Target, the sulfur relay protein TusB/DsrH from Pasteurellaceae: MLYTLSKAQYDLNELTPILAQITENDALVLWQDGVLLAVKYPQLFTKISHLFILTNDIEARGLSPLFKSITLTEFVKITETFYPQVAL

Starting binder, a 124-residue nanobody (VHH): EVQLVESGGGLVQPGGSLRLSCAASGFTIKYTTDIGWVRRAPGKGEELVARILPLLNSTSYADSVKGRFTISADISKNTAYLQMNSLRVEDTAVYYCARLPTNGPDDSIDADYWGQGTLVTVSS

Predicted complex (target, then binder):
Amino acid sequence: MLYTLSKAQYDLNELTPILAQITENDALVLWQDGVLLAVKYPQLFTKISHLFILTNDIEARGLSPLFKSITLTEFVKITETFYPQVAL
Amino acid sequence: EVQLVESGGGLVQPGGSLRLSCAASGFTIKYTTDIGWVRRAPGKGEELVARILPLLNSTSYADSVKGRFTISADISKNTAYLQMNSLRVEDTAVYYCARLPTNGPDDSIDADYWGQGTLVTVSS
Repeated sequence: MLYTLSKAQYDLNELTPILAQITENDALVLWQDGVLLAVKYPQLFTKISHLFILTNDIEARGLSPLFKSITLTEFVKITETFYPQVAL
Repeated sequence: EVQLVESGGGLVQPGGSLRLSCAASGFTIKYTTDIGWVRRAPGKGEELVARILPLLNSTSYADSVKGRFTISADISKNTAYLQMNSLRVEDTAVYYCARLPTNGPDDSIDADYWGQGTLVTVSS
């Protein structure tokens, strides 16, 4: 399954249990304003092995990635591997 | 038990070539597995030489080896490779295979597992 986070702010009480369900068979992509979550709450993501941040969105905000960053082309390859997609 | 076993090191003259192998056991190299080669020369720090994540069909290389070295993975053989061409004396080092966290930045050498290393000596 592919999970995506696109907003800068989520209810952590609701988000944390969902992230805890993510396994090695799943992926999580942070994009758009969701890249800010990796800077604000890096501890939420350290145990997610298939975590990716969209390079365009992290660079557009003047940030350095704490996790693996990917291009849009690489994001497409991820959507072909991890499915269905769930926008959180 | 996870193991990474390097082979293919040795003595070679400048301008020569070597192919290093990294056989994995205790885990499977998948297209989602991030593998790298790190080298350490005497009296110097560690340098991430090459990194591959097959999922993204992407490789990255240190500037010092770009155009001369090629990293690859053969998932069916559970093995990664480093083809080293046009070798120079400054390439002399112990070369380590490493499994890198897939979620780590491309320039990070924060590896989960390391091999024991294979010595490459480039000398006349």

The site on the target combines nonpolar side chains (Leu51, Phe52, Leu66, Phe67, Ile78, Phe82), accessible loop backbone from Thr46 to Ser49, and the charges of Lys68, Glu74 and Lys77. The nanobody's CDR2 loop lies against the target helix carrying Glu74 to Thr81, CDR3 meets the loops around target Ser49 and Phe67, and CDR1 touches target His50.

All structures and outcomes come from computational prediction, and none has experimental confirmation. Numbering is sequential along each chain and follows no antibody scheme. Every substitution is in the binder, and each variant is built on the template, the best design up to that point.

## Variant 1: positions 56 and 104

Versus the template, Leu56 to Ala with Gly104 to Trp is predicted to bind far worse. In the template, Leu56 rests against target Glu74 and Ile78 and its backbone hydrogen-bonds to target Lys77, while Gly104 only grazes the target. The variant has no reliable bound structure. Alanine may leave a gap and tryptophan may crowd CDR3, but the two effects cannot be separated.

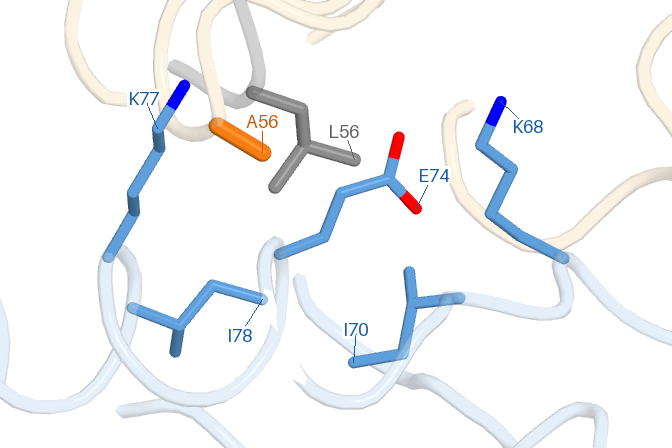
Leu56 to Ala near target Glu74, Lys77 and Ile78, with the old side chain in gray, the new one in orange and target residues in blue. These views use one predicted model apiece and draw its polar contacts as dashes; some don't hold up in repeat predictions, and the text doesn't count them.

## Variant 2: positions 104 and 105

Carrying Gly104 to Leu and Pro105 to Gly, the binder forms a weaker predicted interaction than the template. Leu104 reaches target Phe67, but Gly105 gives up most of proline's packing against target Leu66 and Phe67. The salt bridge from binder Asp34 to target Lys68 and the backbone hydrogen bond from binder Leu56 also disappear. Moving both a glycine and a proline plausibly reshapes the loop.

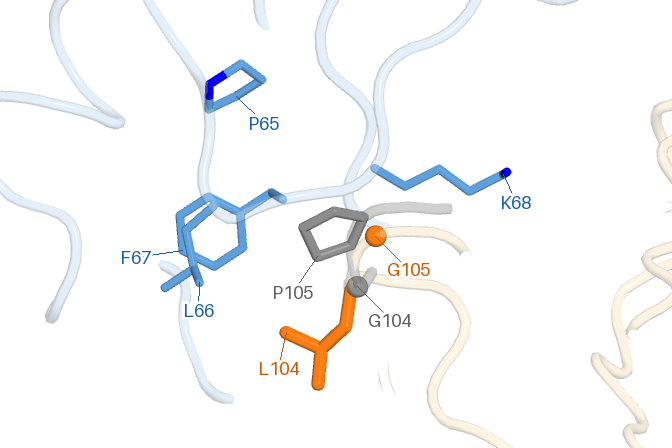
Gly104 to Leu and Pro105 to Gly beside target Leu66, Phe67 and Lys68.

## Variant 3: positions 55 and 56

In comparison to the template, the binder carrying Leu55 to Val and Leu56 to His shows a large loss of predicted affinity. The two leucines normally cover target Glu74, Ile78 and Thr81. The variant cannot be placed with confidence, although a shorter valine and a more polar histidine probably fit this helix less well.

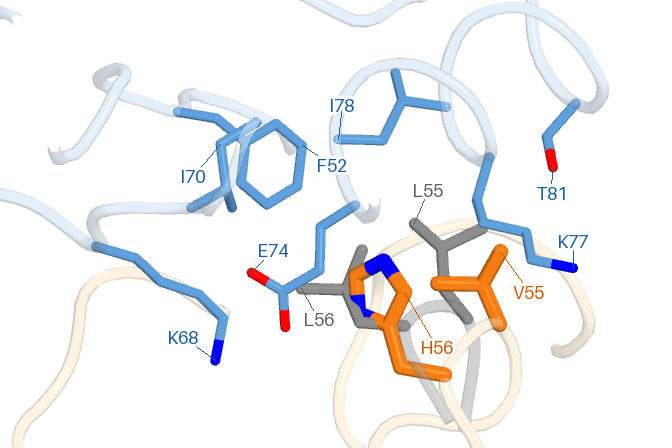
Leu55 to Val and Leu56 to His near target Glu74, Ile78 and Thr81.

## Variant 4: positions 56 and 103

Benchmarked against the template, the variant with Leu56 to Arg and Asn103 to Met ranks far lower for predicted binding. Asn103 hydrogen-bonds to the backbone of target Thr46 and Ile48, while its own backbone pairs with that of target Ser49 and Lys68. Methionine lacks the amide for the side-chain bonds, and arginine puts a charge where leucine packed. With no dependable model of the complex, either could be responsible.

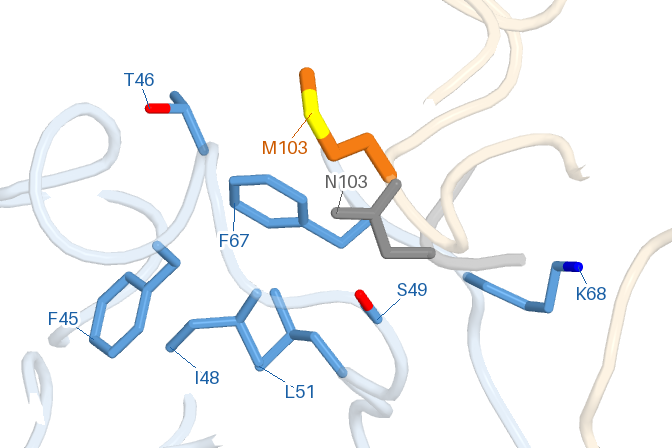
Asn103 to Met among target Thr46, Ile48, Ser49 and Lys68.

## Variant 5: positions 51 and 105

Arg51 to Asp with Pro105 to Val is predicted to bind far worse than the template. Binder Arg51 sits near the like charge of target Lys68, so reversing it looks favorable, yet no clear binding arrangement emerges. An extra acid could disturb the binder's Asp34 and Asp106, which already pair with that lysine, or valine could distort CDR3.

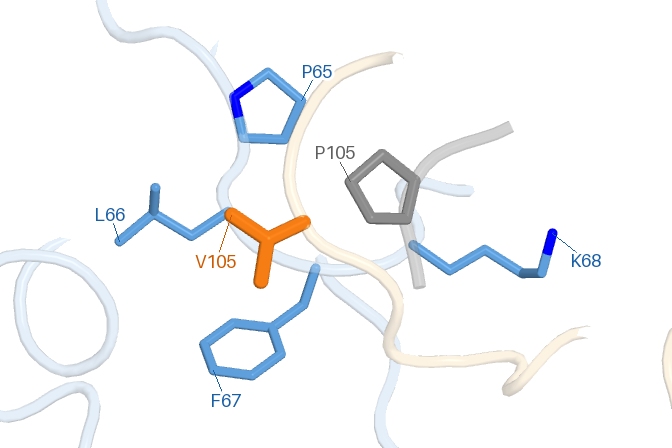
Pro105 to Val, laid onto the template's pose, beside target Leu66 and Phe67.

## Variant 6: positions 57 and 103

With Asn57 to Glu and Asn103 to Tyr, the modelled interaction is far weaker than the template's. Asn57 only skims target Lys77, whereas Asn103 is held closely by target backbone. The variant's placement is uncertain. A bulky ring at 103 is the likelier problem and could mask any benefit of an acid at 57.

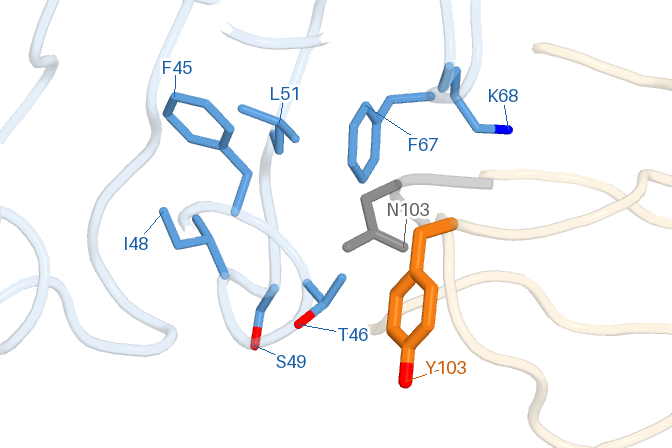
Asn103 to Tyr among target Thr46, Ile48, Leu51 and Phe67.

## Variant 7: positions 32 and 55

The binder carrying Thr32 to Val and Leu55 to His shows a large loss of computed affinity relative to the template. Thr32 in CDR1 ordinarily lies against target His50, and Leu55 against target Thr81. One substitution removes a hydroxyl and the other introduces a polar ring, but no trustworthy structure shows which matters.

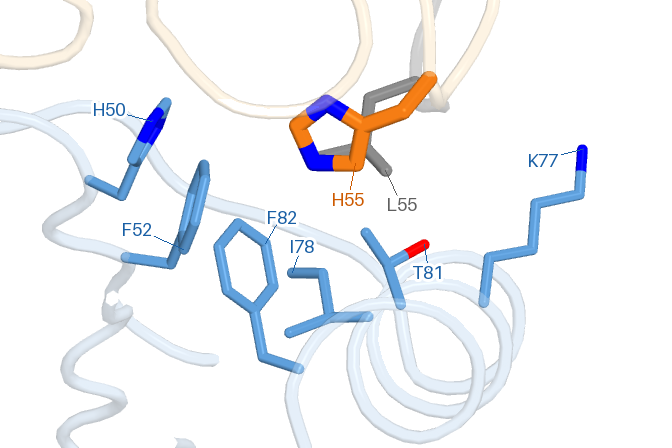
Leu55 to His near target Phe52, Thr81 and Phe82.

## Variant 8: positions 55 and 56

The variant with Leu55 to Trp and Leu56 to Val ranks far below the template for predicted binding. Its contacts cannot be assigned reliably. Both new residues are hydrophobic, which suggests that the leucines' fit against the target helix depends on size and shape as well as nonpolar character.

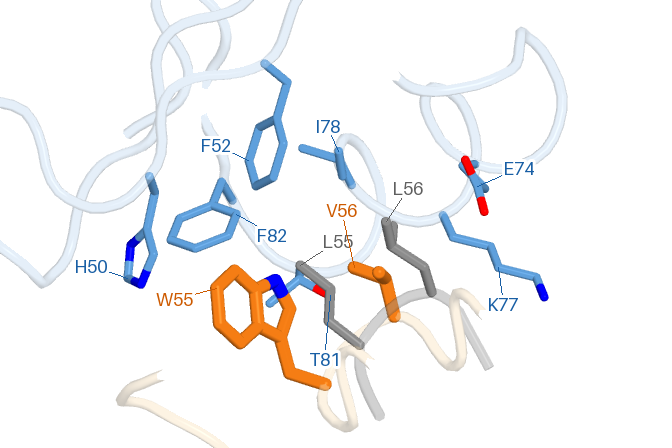
Leu55 to Trp and Leu56 to Val near target Glu74, Ile78 and Thr81.

## Variant 9: positions 103 and 105

Versus the template, Asn103 to Arg with Pro105 to Gly is expected to bind worse. The pair removes both the amide that bonds to target Thr46 and Ile48 and the ring that rests on target Leu66 and Phe67. Either loss could contribute, and the new arrangement is too uncertain to interpret.

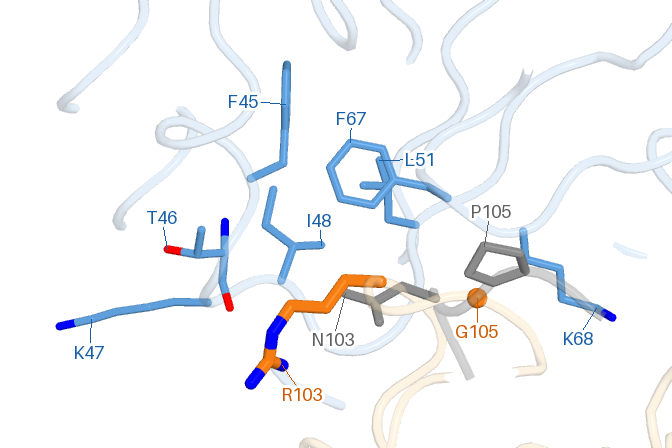
Asn103 to Arg and Pro105 to Gly near target Thr46, Ile48 and Phe67.

## Variant 10: positions 31 and 57

Carrying Tyr31 to Lys and Asn57 to Asp, the binder forms a stronger predicted interaction than the template. Tyr31 has no stable partner, whereas Lys31 touches and hydrogen-bonds to target Thr81. Asp57 turns a marginal contact with target Lys77 into a salt bridge. Together these gains appear to outweigh the loss of contacts between target Lys68 and binder Asp34, Arg51 and Leu53. Both substitutions enter the template.

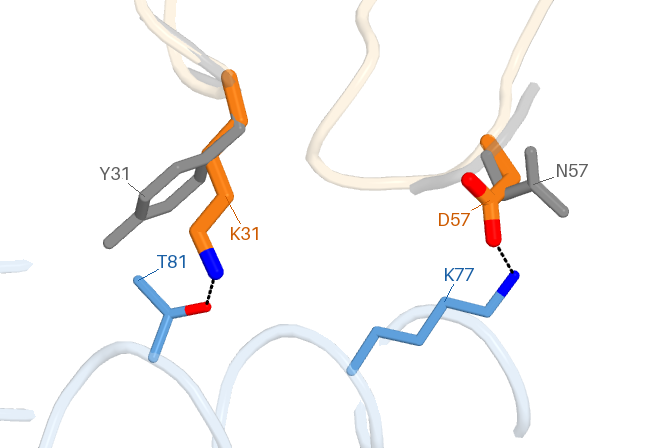
Tyr31 to Lys and Asn57 to Asp with target Lys77 and Thr81.

## Variant 11: position 56

In comparison to the new template, the binder carrying Leu56 to Tyr shows a large loss of predicted affinity. No well-defined complex results. This single substitution isolates position 56 and suggests that the space beside target Glu74 and Ile78 suits leucine much better than a long, rigid aromatic side chain.

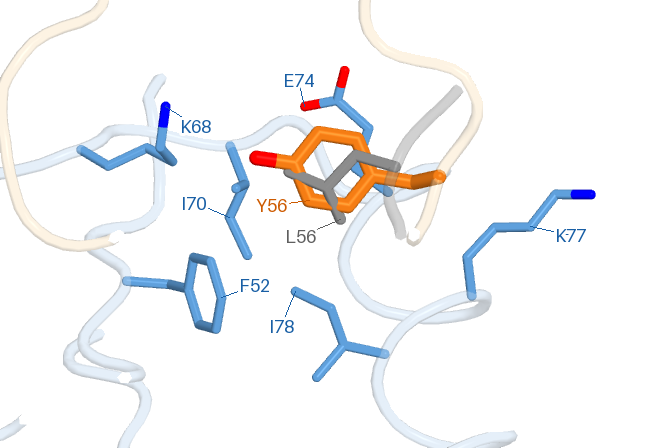
Leu56 to Tyr near target Ile70, Glu74 and Ile78.

## Variant 12: position 105

Benchmarked against the template, the Pro105 to Leu variant ranks about equally for predicted binding. Leucine covers target Leu66 and Phe67 just as proline does, so the ring's rigidity seems dispensable when that contact survives. The template is unchanged.

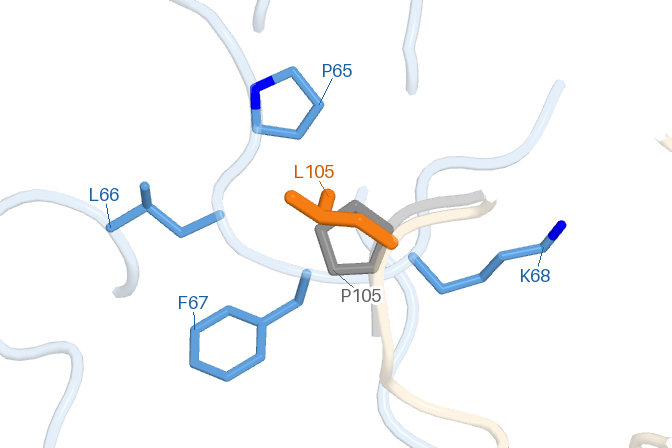
Pro105 to Leu beside target Leu66 and Phe67.

## Variant 13: positions 103 and 105

Asn103 to Arg with Pro105 to Ser is predicted to bind worse than the template. Arginine still hydrogen-bonds to the backbone of target Thr46 and Ile48, but the backbone pairing with target Ser49 is lost. The small Ser105 scarcely reaches target Leu66 and Phe67, and binder Thr32 leaves target His50. The cost may be spread over these losses.

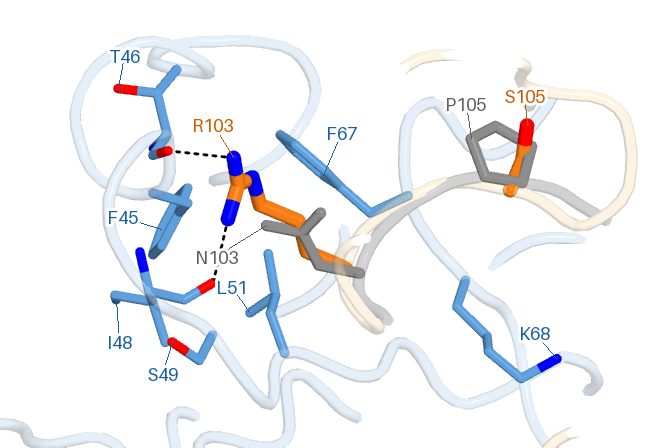
Asn103 to Arg and Pro105 to Ser near target Thr46, Ser49 and Phe67.

## Variant 14: position 105

With Pro105 to Gln, the modelled interaction roughly matches the template's. Although polar at its tip, glutamine also lies against target Leu66 and Phe67, probably through its methylene groups. Reach may therefore matter more here than strict hydrophobicity. The substitution is not carried forward.

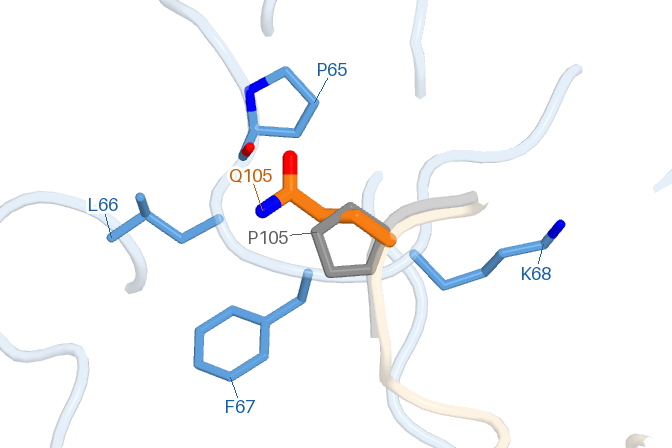
Pro105 to Gln beside target Leu66 and Phe67.

## Variant 15: positions 58 and 105

The binder carrying Ser58 to Tyr and Pro105 to Leu shows a gain in computed affinity over the template. Leu105 now extends to target Pro65 as well as Leu66 and Phe67, and binder Leu55 picks up target Phe52. Because Pro105 to Leu alone is neutral, Tyr58 or the combination seems responsible. The contacts do not fully explain how, since tyrosine, like serine, only brushes target Lys68 and Glu74. Both substitutions are kept.

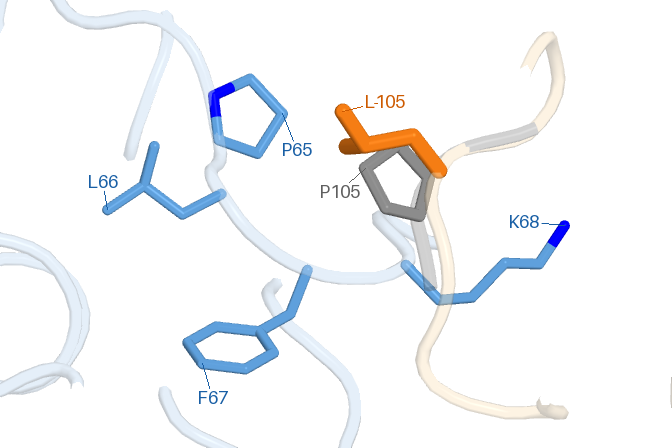
Pro105 to Leu beside target Pro65, Leu66 and Phe67.

## Variant 16: positions 103 and 106

The variant with Asn103 to Ile and Asp106 to Glu ranks far below the template for predicted binding. It yields no credible bound structure. Isoleucine cannot reproduce the side-chain hydrogen bond to target Ile48, while glutamate keeps the charge that pairs with target Lys68 but extends it further. The first is the more drastic change, though neither is isolated.

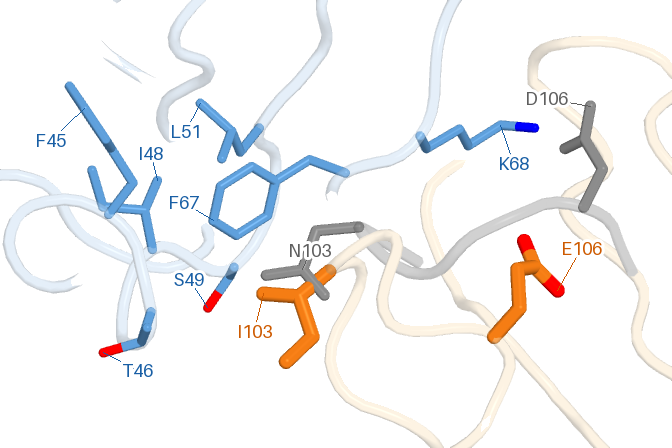
Asn103 to Ile and Asp106 to Glu near target Ile48, Ser49 and Lys68.

## Variant 17: position 58

Versus the template, Tyr58 to Arg is predicted to bind better. Where tyrosine makes only glancing contact, arginine forms a salt bridge with target Glu74 and a hydrogen bond to the backbone of target Ser69. Binder Asp34 and Leu53 also regain their contacts with target Lys68. These gains apparently outweigh having binder Arg51 and Arg58 near that lysine's positive charge. Arg58 enters the template.

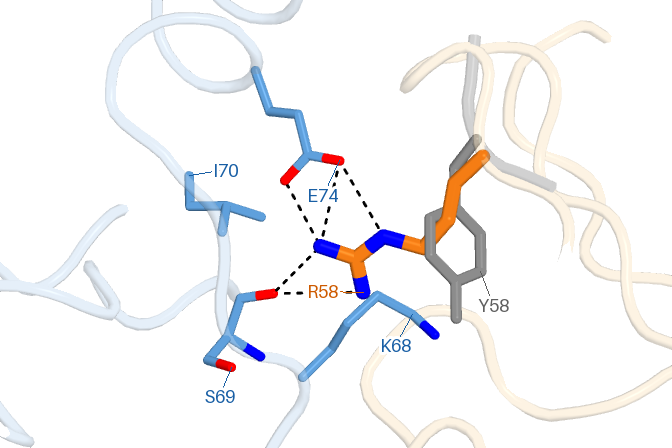
Tyr58 to Arg with target Lys68, Ser69 and Glu74.

## Variant 18: positions 31 and 55

Carrying Lys31 to Leu and Leu55 to Trp, the binder forms a far weaker predicted interaction than the template. Lys31 by now touches target Thr81 only lightly, and Leu31 has no consistent partner. Trp55 keeps leucine's contacts, adds target Ile78 and hydrogen-bonds to target Thr81, but binder Leu56 shifts from target Ile78 to Lys77. The larger ring may displace its neighbor, so added contacts need not mean a better fit.

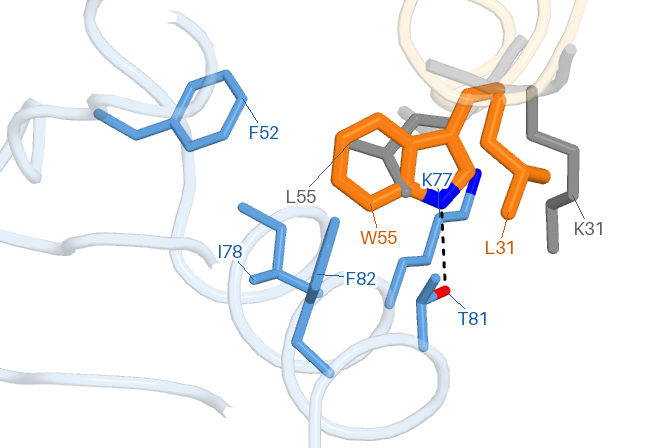
Lys31 to Leu and Leu55 to Trp near target Phe52, Ile78 and Thr81.

## Variant 19: positions 51 and 58

In comparison to the template, the binder carrying Arg51 to Ser and Arg58 to Ser shows a large loss of predicted affinity. The serines remove the like charges near target Lys68, but Arg58's bonds to target Ser69 and Glu74 go too. Binder Asp34 loses its salt bridge, and binder Leu55 leaves target Phe52 and Phe82. New hydrogen bonds from binder Thr102 and Asn103 evidently do not compensate.

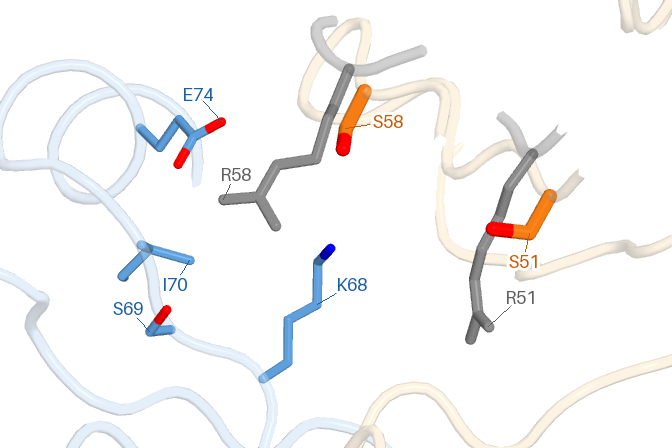
Arg51 to Ser and Arg58 to Ser near target Lys68, Ser69 and Glu74.

## The resulting design

The best design is variant 17, which ranks far above the start for predicted binding and has a confidently modelled interface. It differs from the start by Tyr31 to Lys, Asn57 to Asp, Ser58 to Arg and Pro105 to Leu.

Final binder: EVQLVESGGGLVQPGGSLRLSCAASGFTIKKTTDIGWVRRAPGKGEELVARILPLLDRTSYADSVKGRFTISADISKNTAYLQMNSLRVEDTAVYYCARLPTNGLDDSIDADYWGQGTLVTVSS

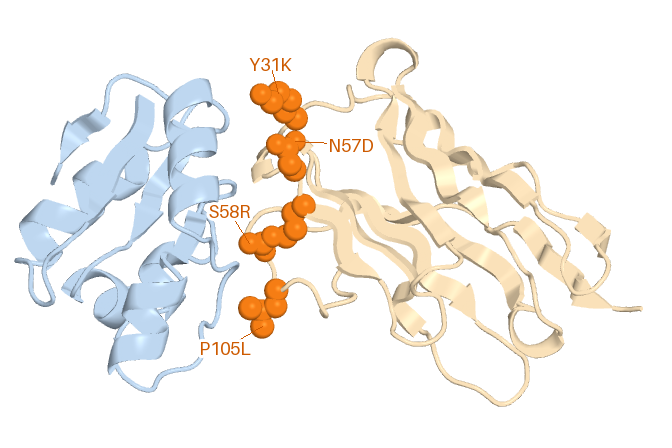
The whole final complex, with the target in pale blue, the binder in pale orange and side chains that differ from the start as orange spheres.

## What the predictions favor

In CDR2, the predictions favor two leucines: Leu55 against target Phe52, Thr81 and Phe82, and Leu56 against target Ile70, Glu74 and Ile78. Beside them they favor charges complementary to the helix, an aspartate at 57 for target Lys77 and an arginine at 58 for target Glu74. Single substitutions support Leu56 and Arg58, whereas Asp57 shares its credit with Lys31.

In CDR3, they favor a compact asparagine at 103 that hydrogen-bonds to target backbone, and a side chain at 105 that reaches target Leu66 and Phe67, as proline, leucine and glutamine all do. The best design also keeps Thr32 and Thr102 against target His50, and Asp34 and Asp106 paired with target Lys68.

The predictions argue against replacing Leu55, Leu56 or Asn103, and against glycine or serine at 105, although most of that evidence comes from paired substitutions. They also give no support for removing an arginine merely because it lies near target Lys68, since a like charge appears tolerable when the surrounding salt bridges and packing hold.